# Mutational analysis of an antibody Fv against TrbK

The target was the entry exclusion lipoprotein TrbK of Gammaproteobacteria.

Target sequence: MRLSLLALFSITLFACNEESKEMTVYDYLVNKPLLDSDMQNCISGKENNVHKCDIVKSAYNRYNFFEEGLYSEKDLKEFGKK

Starting Fv, numbered sequentially along each chain: VH: QVQLVQSGAEVKKPGSSVKVSCKASGYTFSTSNIHWVRQAPGQGLEWMGIIFIFFDATYYNQRFKGRVTITADESTSTAYMELSSLRSEDTAVYYCARPSGSYYAIAYWGQGTLVTVSS VL: DIVMTQTPLSLSVTPGQPASISCRSSQSLVNVVGETQLHWYLQKPGQSPQLLIYKASNRASGVPDRFSGSGSGTDFTLKISRVEAEDVGVYYCMQQYQAPKTFGQGTKLEIK

Computed backbone of the complex, before any changes:
Amino acid sequence: MRLSLLALFSITLFACNEESKEMTVYDYLVNKPLLDSDMQNCISGKENNVHKCDIVKSAYNRYNFFEEGLYSEKDLKEFGKK
Amino acid sequence: QVQLVQSGAEVKKPGSSVKVSCKASGYTFSTSNIHWVRQAPGQGLEWMGIIFIFFDATYYNQRFKGRVTITADESTSTAYMELSSLRSEDTAVYYCARPSGSYYAIAYWGQGTLVTVSS
Amino acid sequence: DIVMTQTPLSLSVTPGQPASISCRSSQSLVNVVGETQLHWYLQKPGQSPQLLIYKASNRASGVPDRFSGSGSGTDFTLKISRVEAEDVGVYYCMQQYQAPKTFGQGTKLEIK
């Protein structure tokens, strides 16, 4: 009995509703590995959500300023707004 | 290997300007920030400012507001620091420096440029 | 501006003996990702500064394991387990938590 193959196929088609919460610019600034990964996906076209990739690109462009300590607490709170 | 090679020592009169160069090699110039730090004789280190070359953006220590200009020329892989309205207190060794890419602490320093301001 | 205060301002150490240098910041240097933005530099006589310790406790590439950094928040320590003649120079702590970036006033280490 090979019921597991049909279950796996059905899960892959309809199990996509567990979407993670939409990431903010702040969320990417504090998670460099994810920022780098998602930036690569946006550049390559593997990720094609325009809004998400705008957020990713904004965080990527700001990362060096963040690391250099040039953003205030007020700036970081603004980057956390959706 | 990363190198930052600075222009030679200068002697200046009060009220004049100096422009120190910092030629980078061993990496892609636009991928790293350049800091400028000075050290008066027998004194500690003083951070002057930073340029983000990729973004052509600068940030200055407010102690130098209006007197320091930091620029870069990507075609020659060279950063510049210009200090105007020189005073005797500006006599110092001026360093350019860049961070390590892996941990973002300043790690590579130029050899320093002595600027002497005297009448 | 964040004030960085080093103690002592100078010390004289017999070769092979330990040394300890303290640095205190006027506010916490821990950023929003929990990283401590405190670095240690050595300036040997006639040389440019060189990075020893980054983010309070991590040795930079090529730095001997007799150098260690510790501390949290506002109080930091650089230790040399066995001082050697090549360790002579001025030690600076530096904060990268916010601009303007600031250094301690330096600790001159001499051989006794």

All structures and outcomes were computed, and none was measured.

Round 1. Heavy-chain Phe55→Tyr + Tyr104→Arg replaced rings lying against target Asn61 and Phe65, and Tyr63, Asn64 and Glu67, respectively. The mutations boosted predicted affinity, and this design became the current lead. Tyr55 kept its packing and hydrogen-bonded to the Asn61 backbone, while Arg104 formed a salt bridge with Glu67. Either the added hydroxyl or the complementary charge may have helped.

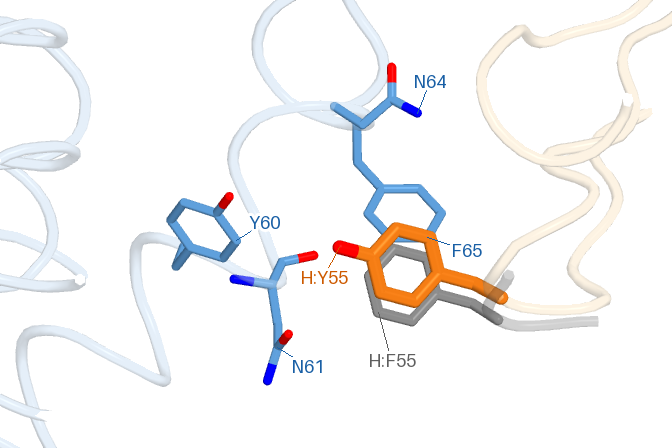
Heavy-chain Phe55→Tyr near target Asn61 and Phe65, with the old side chain gray, the new orange and target residues blue. Throughout, dashed lines are the polar contacts of just the one model drawn; the text counts only contacts that most of the models share.

Round 2. In heavy-chain Phe52→Leu + light-chain Lys101→Arg, the phenylalanine had touched target Asn64, Phe65, Glu68 and Leu70, and the lysine had bound Glu68 through backbone and carboxylate. Relative to the current lead, the variant was predicted to bind far worse. No reliable complex emerged, leaving the cause unclear.

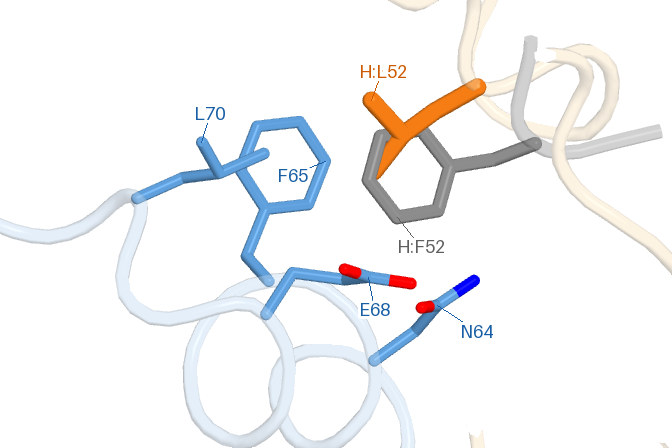
Heavy-chain Phe52→Leu with target Asn64, Phe65, Glu68 and Leu70.

Round 3. Heavy-chain Phe52→Leu + light-chain Lys101→Leu altered the same contacts around target Glu68. If tested, this design would be expected to trail the current lead. Leu52 retained all its partners except Glu68, which Leu101 only grazed. Losing the lysine's salt bridge and hydrogen bond plausibly contributed.

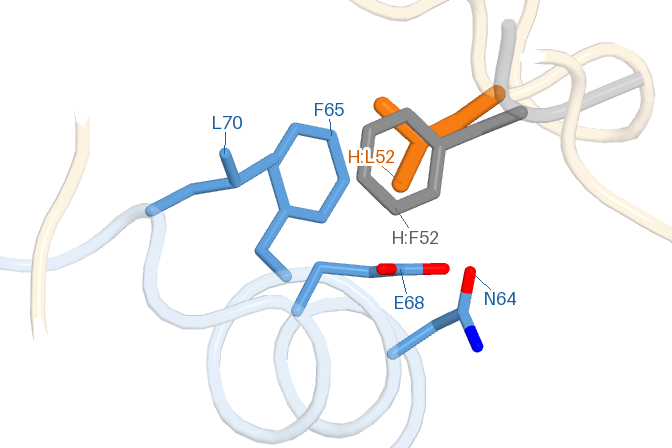
Heavy-chain Phe52→Leu beside target Phe65 and Glu68.

Round 4. Heavy-chain Phe52→Lys + Tyr55→Ser exchanged two rings that rested on target Phe65. The computed outcome was a greatly destabilized complex. The binder could not be placed with confidence, although polar replacements would presumably cover this hydrophobic patch poorly.

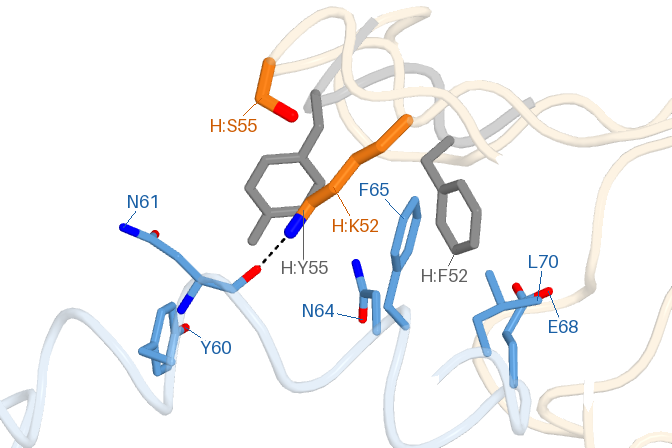
Heavy-chain Phe52→Lys + Tyr55→Ser with target Asn61, Phe65 and Leu70.

Round 5. In light-chain Val33→Ala + Gln96→His, the valine had contacted target Val30, and the glutamine had brushed Glu67, Glu68 and Gly69. The pair seemed to help modelled binding and was carried forward. Ala33 reached both Val30 and Phe66, while His96 lay against Glu68 and hydrogen-bonded to it. A closer fit, a better-held carboxylate or both could explain the gain.

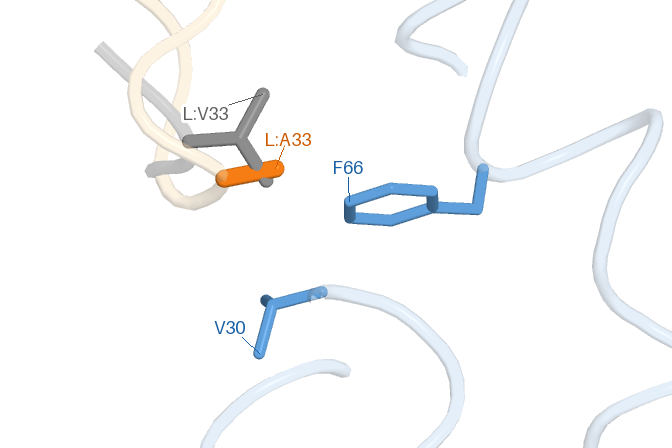
Light-chain Val33→Ala with target Val30 and Phe66.

Round 6. Heavy-chain Tyr55→Asn + light-chain Val32→Gly changed a tyrosine engaging target Asn61 and Phe65 and a valine touching Tyr26, Phe66 and Leu76. The resulting binder was predicted to grip less firmly than the current lead. Asn55 found no lasting partner and Gly32 made only marginal contact, suggesting that both were too small.

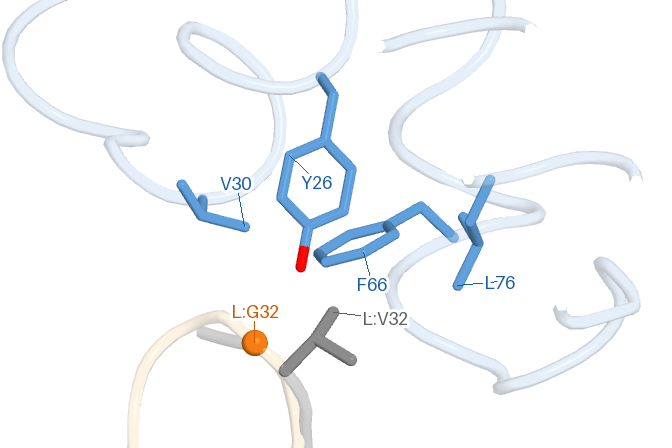
Light-chain Val32→Gly with target Tyr26, Phe66 and Leu76.

Round 7. Heavy-chain His35→Ile + Phe52→Tyr replaced a hydrogen-bond partner of target Glu68 and a ring against that glutamate. The mutations severely compromised predicted affinity. No dependable binding geometry resulted, so a lost hydrogen bond and crowding by the new hydroxyl remained conjectures.

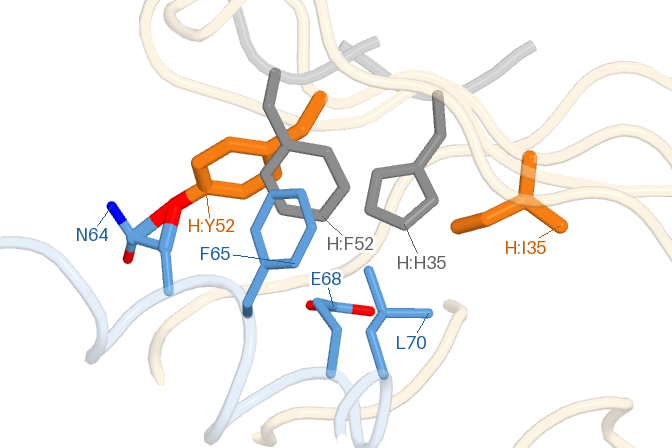
Heavy-chain His35→Ile + Phe52→Tyr near target Phe65 and Glu68.

Round 8. In heavy-chain Asn33→Thr + light-chain Val32→Ile, the asparagine had hydrogen-bonded to target Glu68, and the valine had met Tyr26, Phe66 and Leu76. Relative to the current lead, modelled binding was much worse. Ile32 kept those contacts and added target Val30, but Thr33 scarcely reached Glu68, making the missing hydrogen bond the likelier cause.

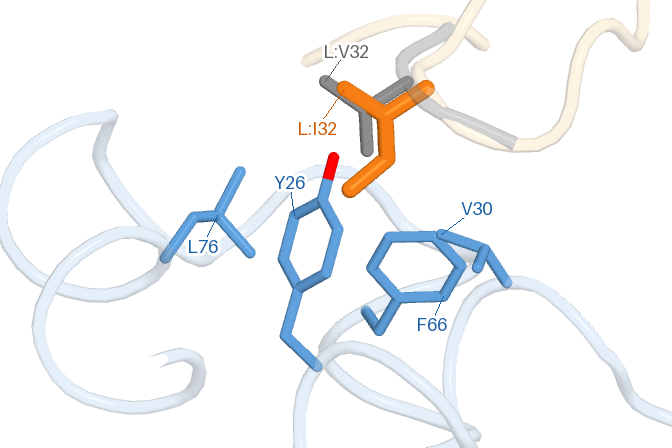
Light-chain Val32→Ile with target Tyr26, Val30, Phe66 and Leu76.

Round 9. Heavy-chain Tyr55→Thr + light-chain Ala33→Val altered residues contacting target Asn61 and Phe65, and Val30 and Phe66, respectively. In a test, the variant would be expected to fall far behind the current lead. Its placement was uncertain; removing the ring, restoring the bulkier valine or both may have been responsible.

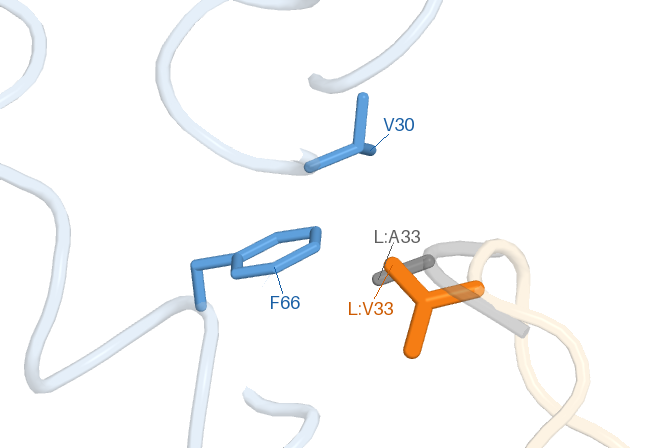
Light-chain Ala33→Val beside target Val30 and Phe66.

Round 10. Heavy-chain Phe52→Ile + light-chain Val32→Leu changed side chains seated on the target patches around Phe65 and Phe66, respectively. The predicted outcome was a less stable complex. Ile52 lost target Asn64 and Glu68, and Leu32 retained only Tyr26, suggesting that shape mattered alongside hydrophobicity.

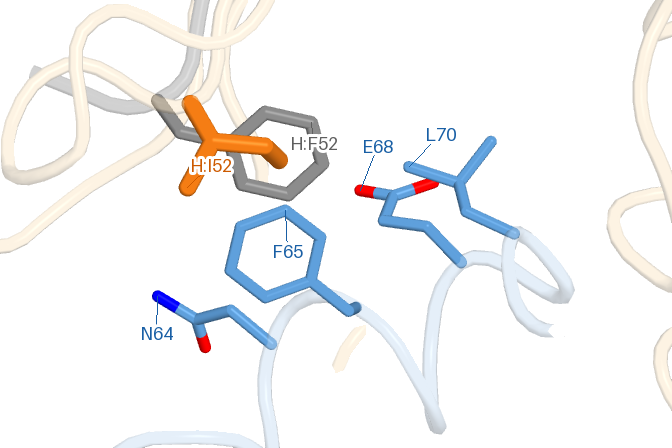
Heavy-chain Phe52→Ile with target Asn64, Phe65, Glu68 and Leu70.

Round 11. Heavy-chain Asn33→Gln + light-chain Val32→Ile revisited the hydrogen bond to target Glu68 and the packing around Phe66. The pair appeared neutral for computed binding and was not retained. Gln33 hydrogen-bonded to target Asn64 and Glu68, and Ile32 again added Val30. Only heavy-chain position 33 differed from round 8, so glutamine outperformed threonine, probably because its amide reached the carboxylate.

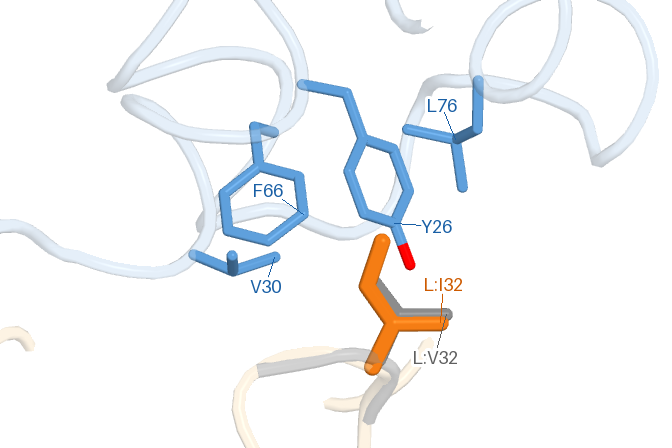
Light-chain Val32→Ile among target Tyr26, Val30, Phe66 and Leu76.

Round 12. In heavy-chain Phe52→Leu + light-chain Gln37→Lys, the ring had touched target Asn64, Phe65, Glu68 and Leu70, and the glutamine had hydrogen-bonded to Glu67. This binder was predicted to grip more firmly and became the current lead. Leu52 gave up only Glu68. Lys37 preserved a bond to the Glu67 backbone and formed a salt bridge with its side chain, while light-chain Lys55 lost its own. A better-placed charge may have helped, although neither mutation was tried alone.

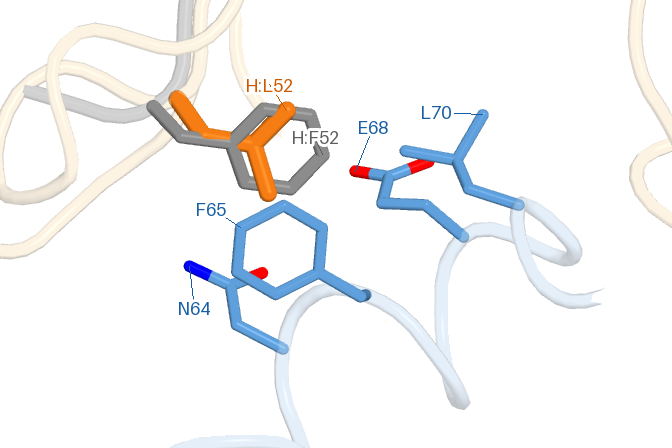
Heavy-chain Phe52→Leu near target Asn64, Phe65 and Leu70.

Round 13. Heavy-chain Asn33→His + Arg104→His replaced partners of target Asn64 and Glu68, and Tyr63 and Glu67, respectively. The mutations spared predicted affinity but were not adopted. His33 still bonded to Glu68 and lay against it and Asn64, whereas His104 touched Glu67 without a salt bridge. Added packing perhaps offset the lost polar interactions.

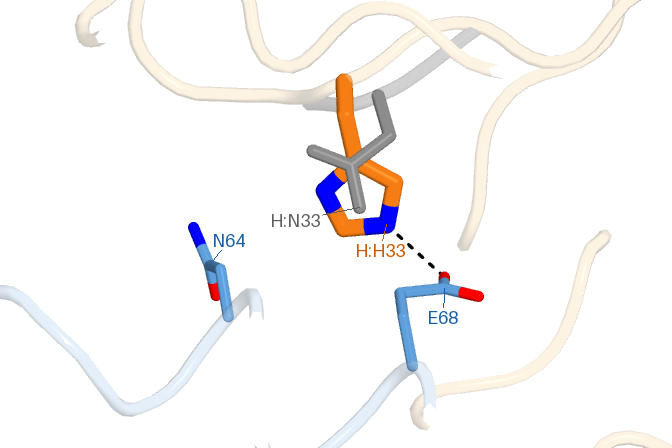
Heavy-chain Asn33→His with target Asn64 and Glu68.

Round 14. Heavy-chain Leu52→Ser + Tyr59→Phe changed two residues covering target Phe65 and Leu70. Compared with the current lead, predicted binding was far weaker. Phe59 preserved both contacts, but Ser52 kept only Phe65, so the small, polar serine was the more probable cause.

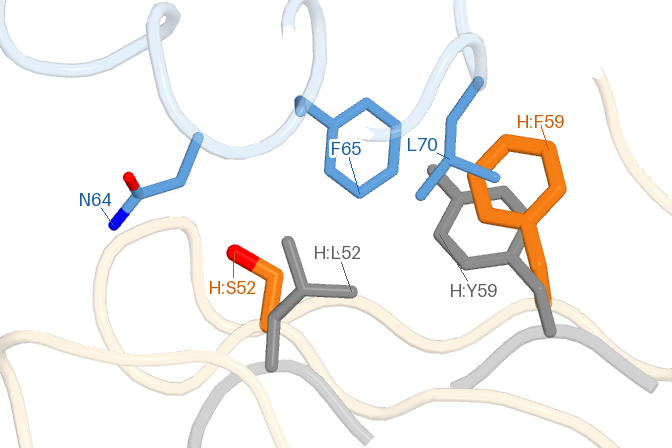
Heavy-chain Leu52→Ser + Tyr59→Phe with target Asn64, Phe65 and Leu70.

Round 15. In heavy-chain Tyr55→Asn + light-chain His96→Gln, the tyrosine had engaged target Asn61 and Phe65, and the histidine Glu68. If tested, the design would be expected to finish behind the current lead. Gln96 kept the hydrogen bond without the packing, and Asn55 again lacked stable contact. Neighbouring heavy-chain Ala57 and Tyr59 also left Phe65, suggesting that the patch had loosened.

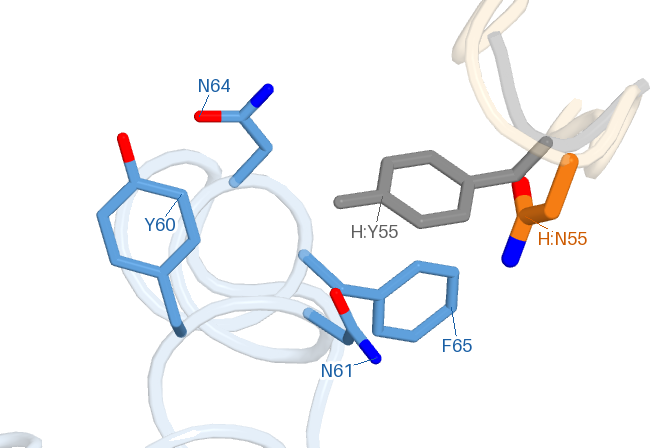
Heavy-chain Tyr55→Asn near target Asn61 and Phe65.

Round 16. Heavy-chain Tyr59→His + light-chain Tyr97→Met replaced one tyrosine against target Phe65 and Leu70 and another skimming Gly69. The binder was modelled as gripping about as firmly as the current lead, which was kept. His59 retained Leu70 and Met97 stayed peripheral, implying some tolerance at both positions.

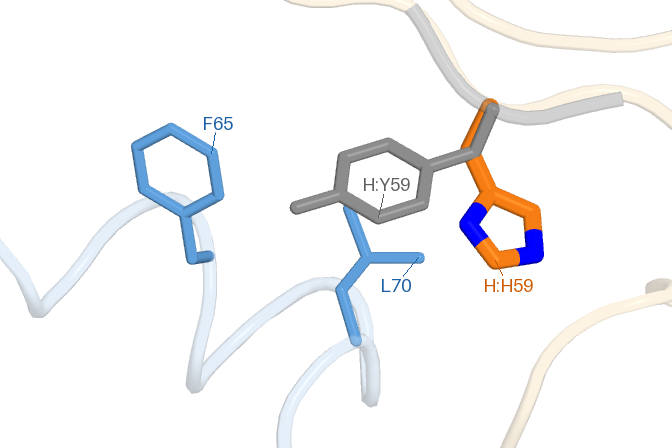
Heavy-chain Tyr59→His with target Phe65 and Leu70.

The best design arose in round 12 and was predicted to bind far better than the start, with a confidently modelled interface. It carried heavy-chain Phe52→Leu + Phe55→Tyr + Tyr104→Arg and light-chain Val33→Ala + Gln37→Lys + Gln96→His.

Final sequence: VH: QVQLVQSGAEVKKPGSSVKVSCKASGYTFSTSNIHWVRQAPGQGLEWMGIILIFYDATYYNQRFKGRVTITADESTSTAYMELSSLRSEDTAVYYCARPSGSYRAIAYWGQGTLVTVSS VL: DIVMTQTPLSLSVTPGQPASISCRSSQSLVNVAGETKLHWYLQKPGQSPQLLIYKASNRASGVPDRFSGSGSGTDFTLKISRVEAEDVGVYYCMQHYQAPKTFGQGTKLEIK

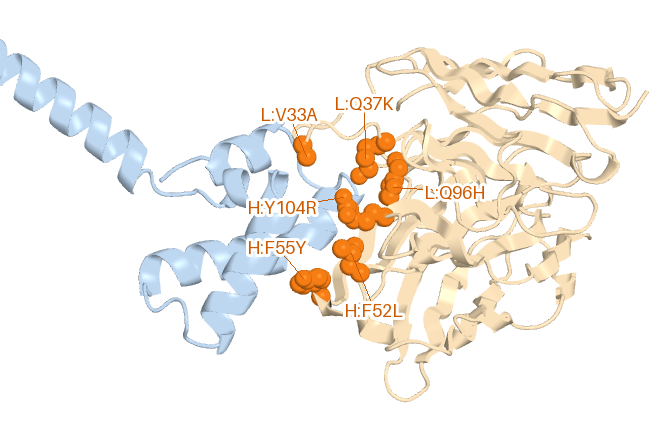
The final complex, with the target pale blue, the binder pale orange and side chains differing from the start as orange spheres.

Overall, the predictions favored polar partners for the target's adjacent glutamates, flanked by hydrophobic packing, although paired mutations left most individual contributions inferred. Target Glu68 was best served by hydrogen-bond donors: heavy-chain Asn33 and His35, and light-chain His96 and Lys101. Glutamine or histidine also appeared acceptable at heavy-chain 33. Target Glu67 suited positive charges at light-chain 37 and heavy-chain 104, though the latter seemed replaceable by histidine.

Around target Phe65 and Leu70, the models favored leucine or phenylalanine at heavy-chain 52, tyrosine at 55 and a ring at 59. The patch containing target Tyr26, Val30 and Phe66 suited valine or isoleucine at light-chain 32 and alanine at 33. The predictions disfavored designs with serine, lysine, isoleucine or tyrosine at heavy-chain 52, small polar residues at heavy-chain 55, or glycine or leucine at light-chain 32, as well as those that replaced light-chain Lys101 or removed a hydrogen bond to target Glu68.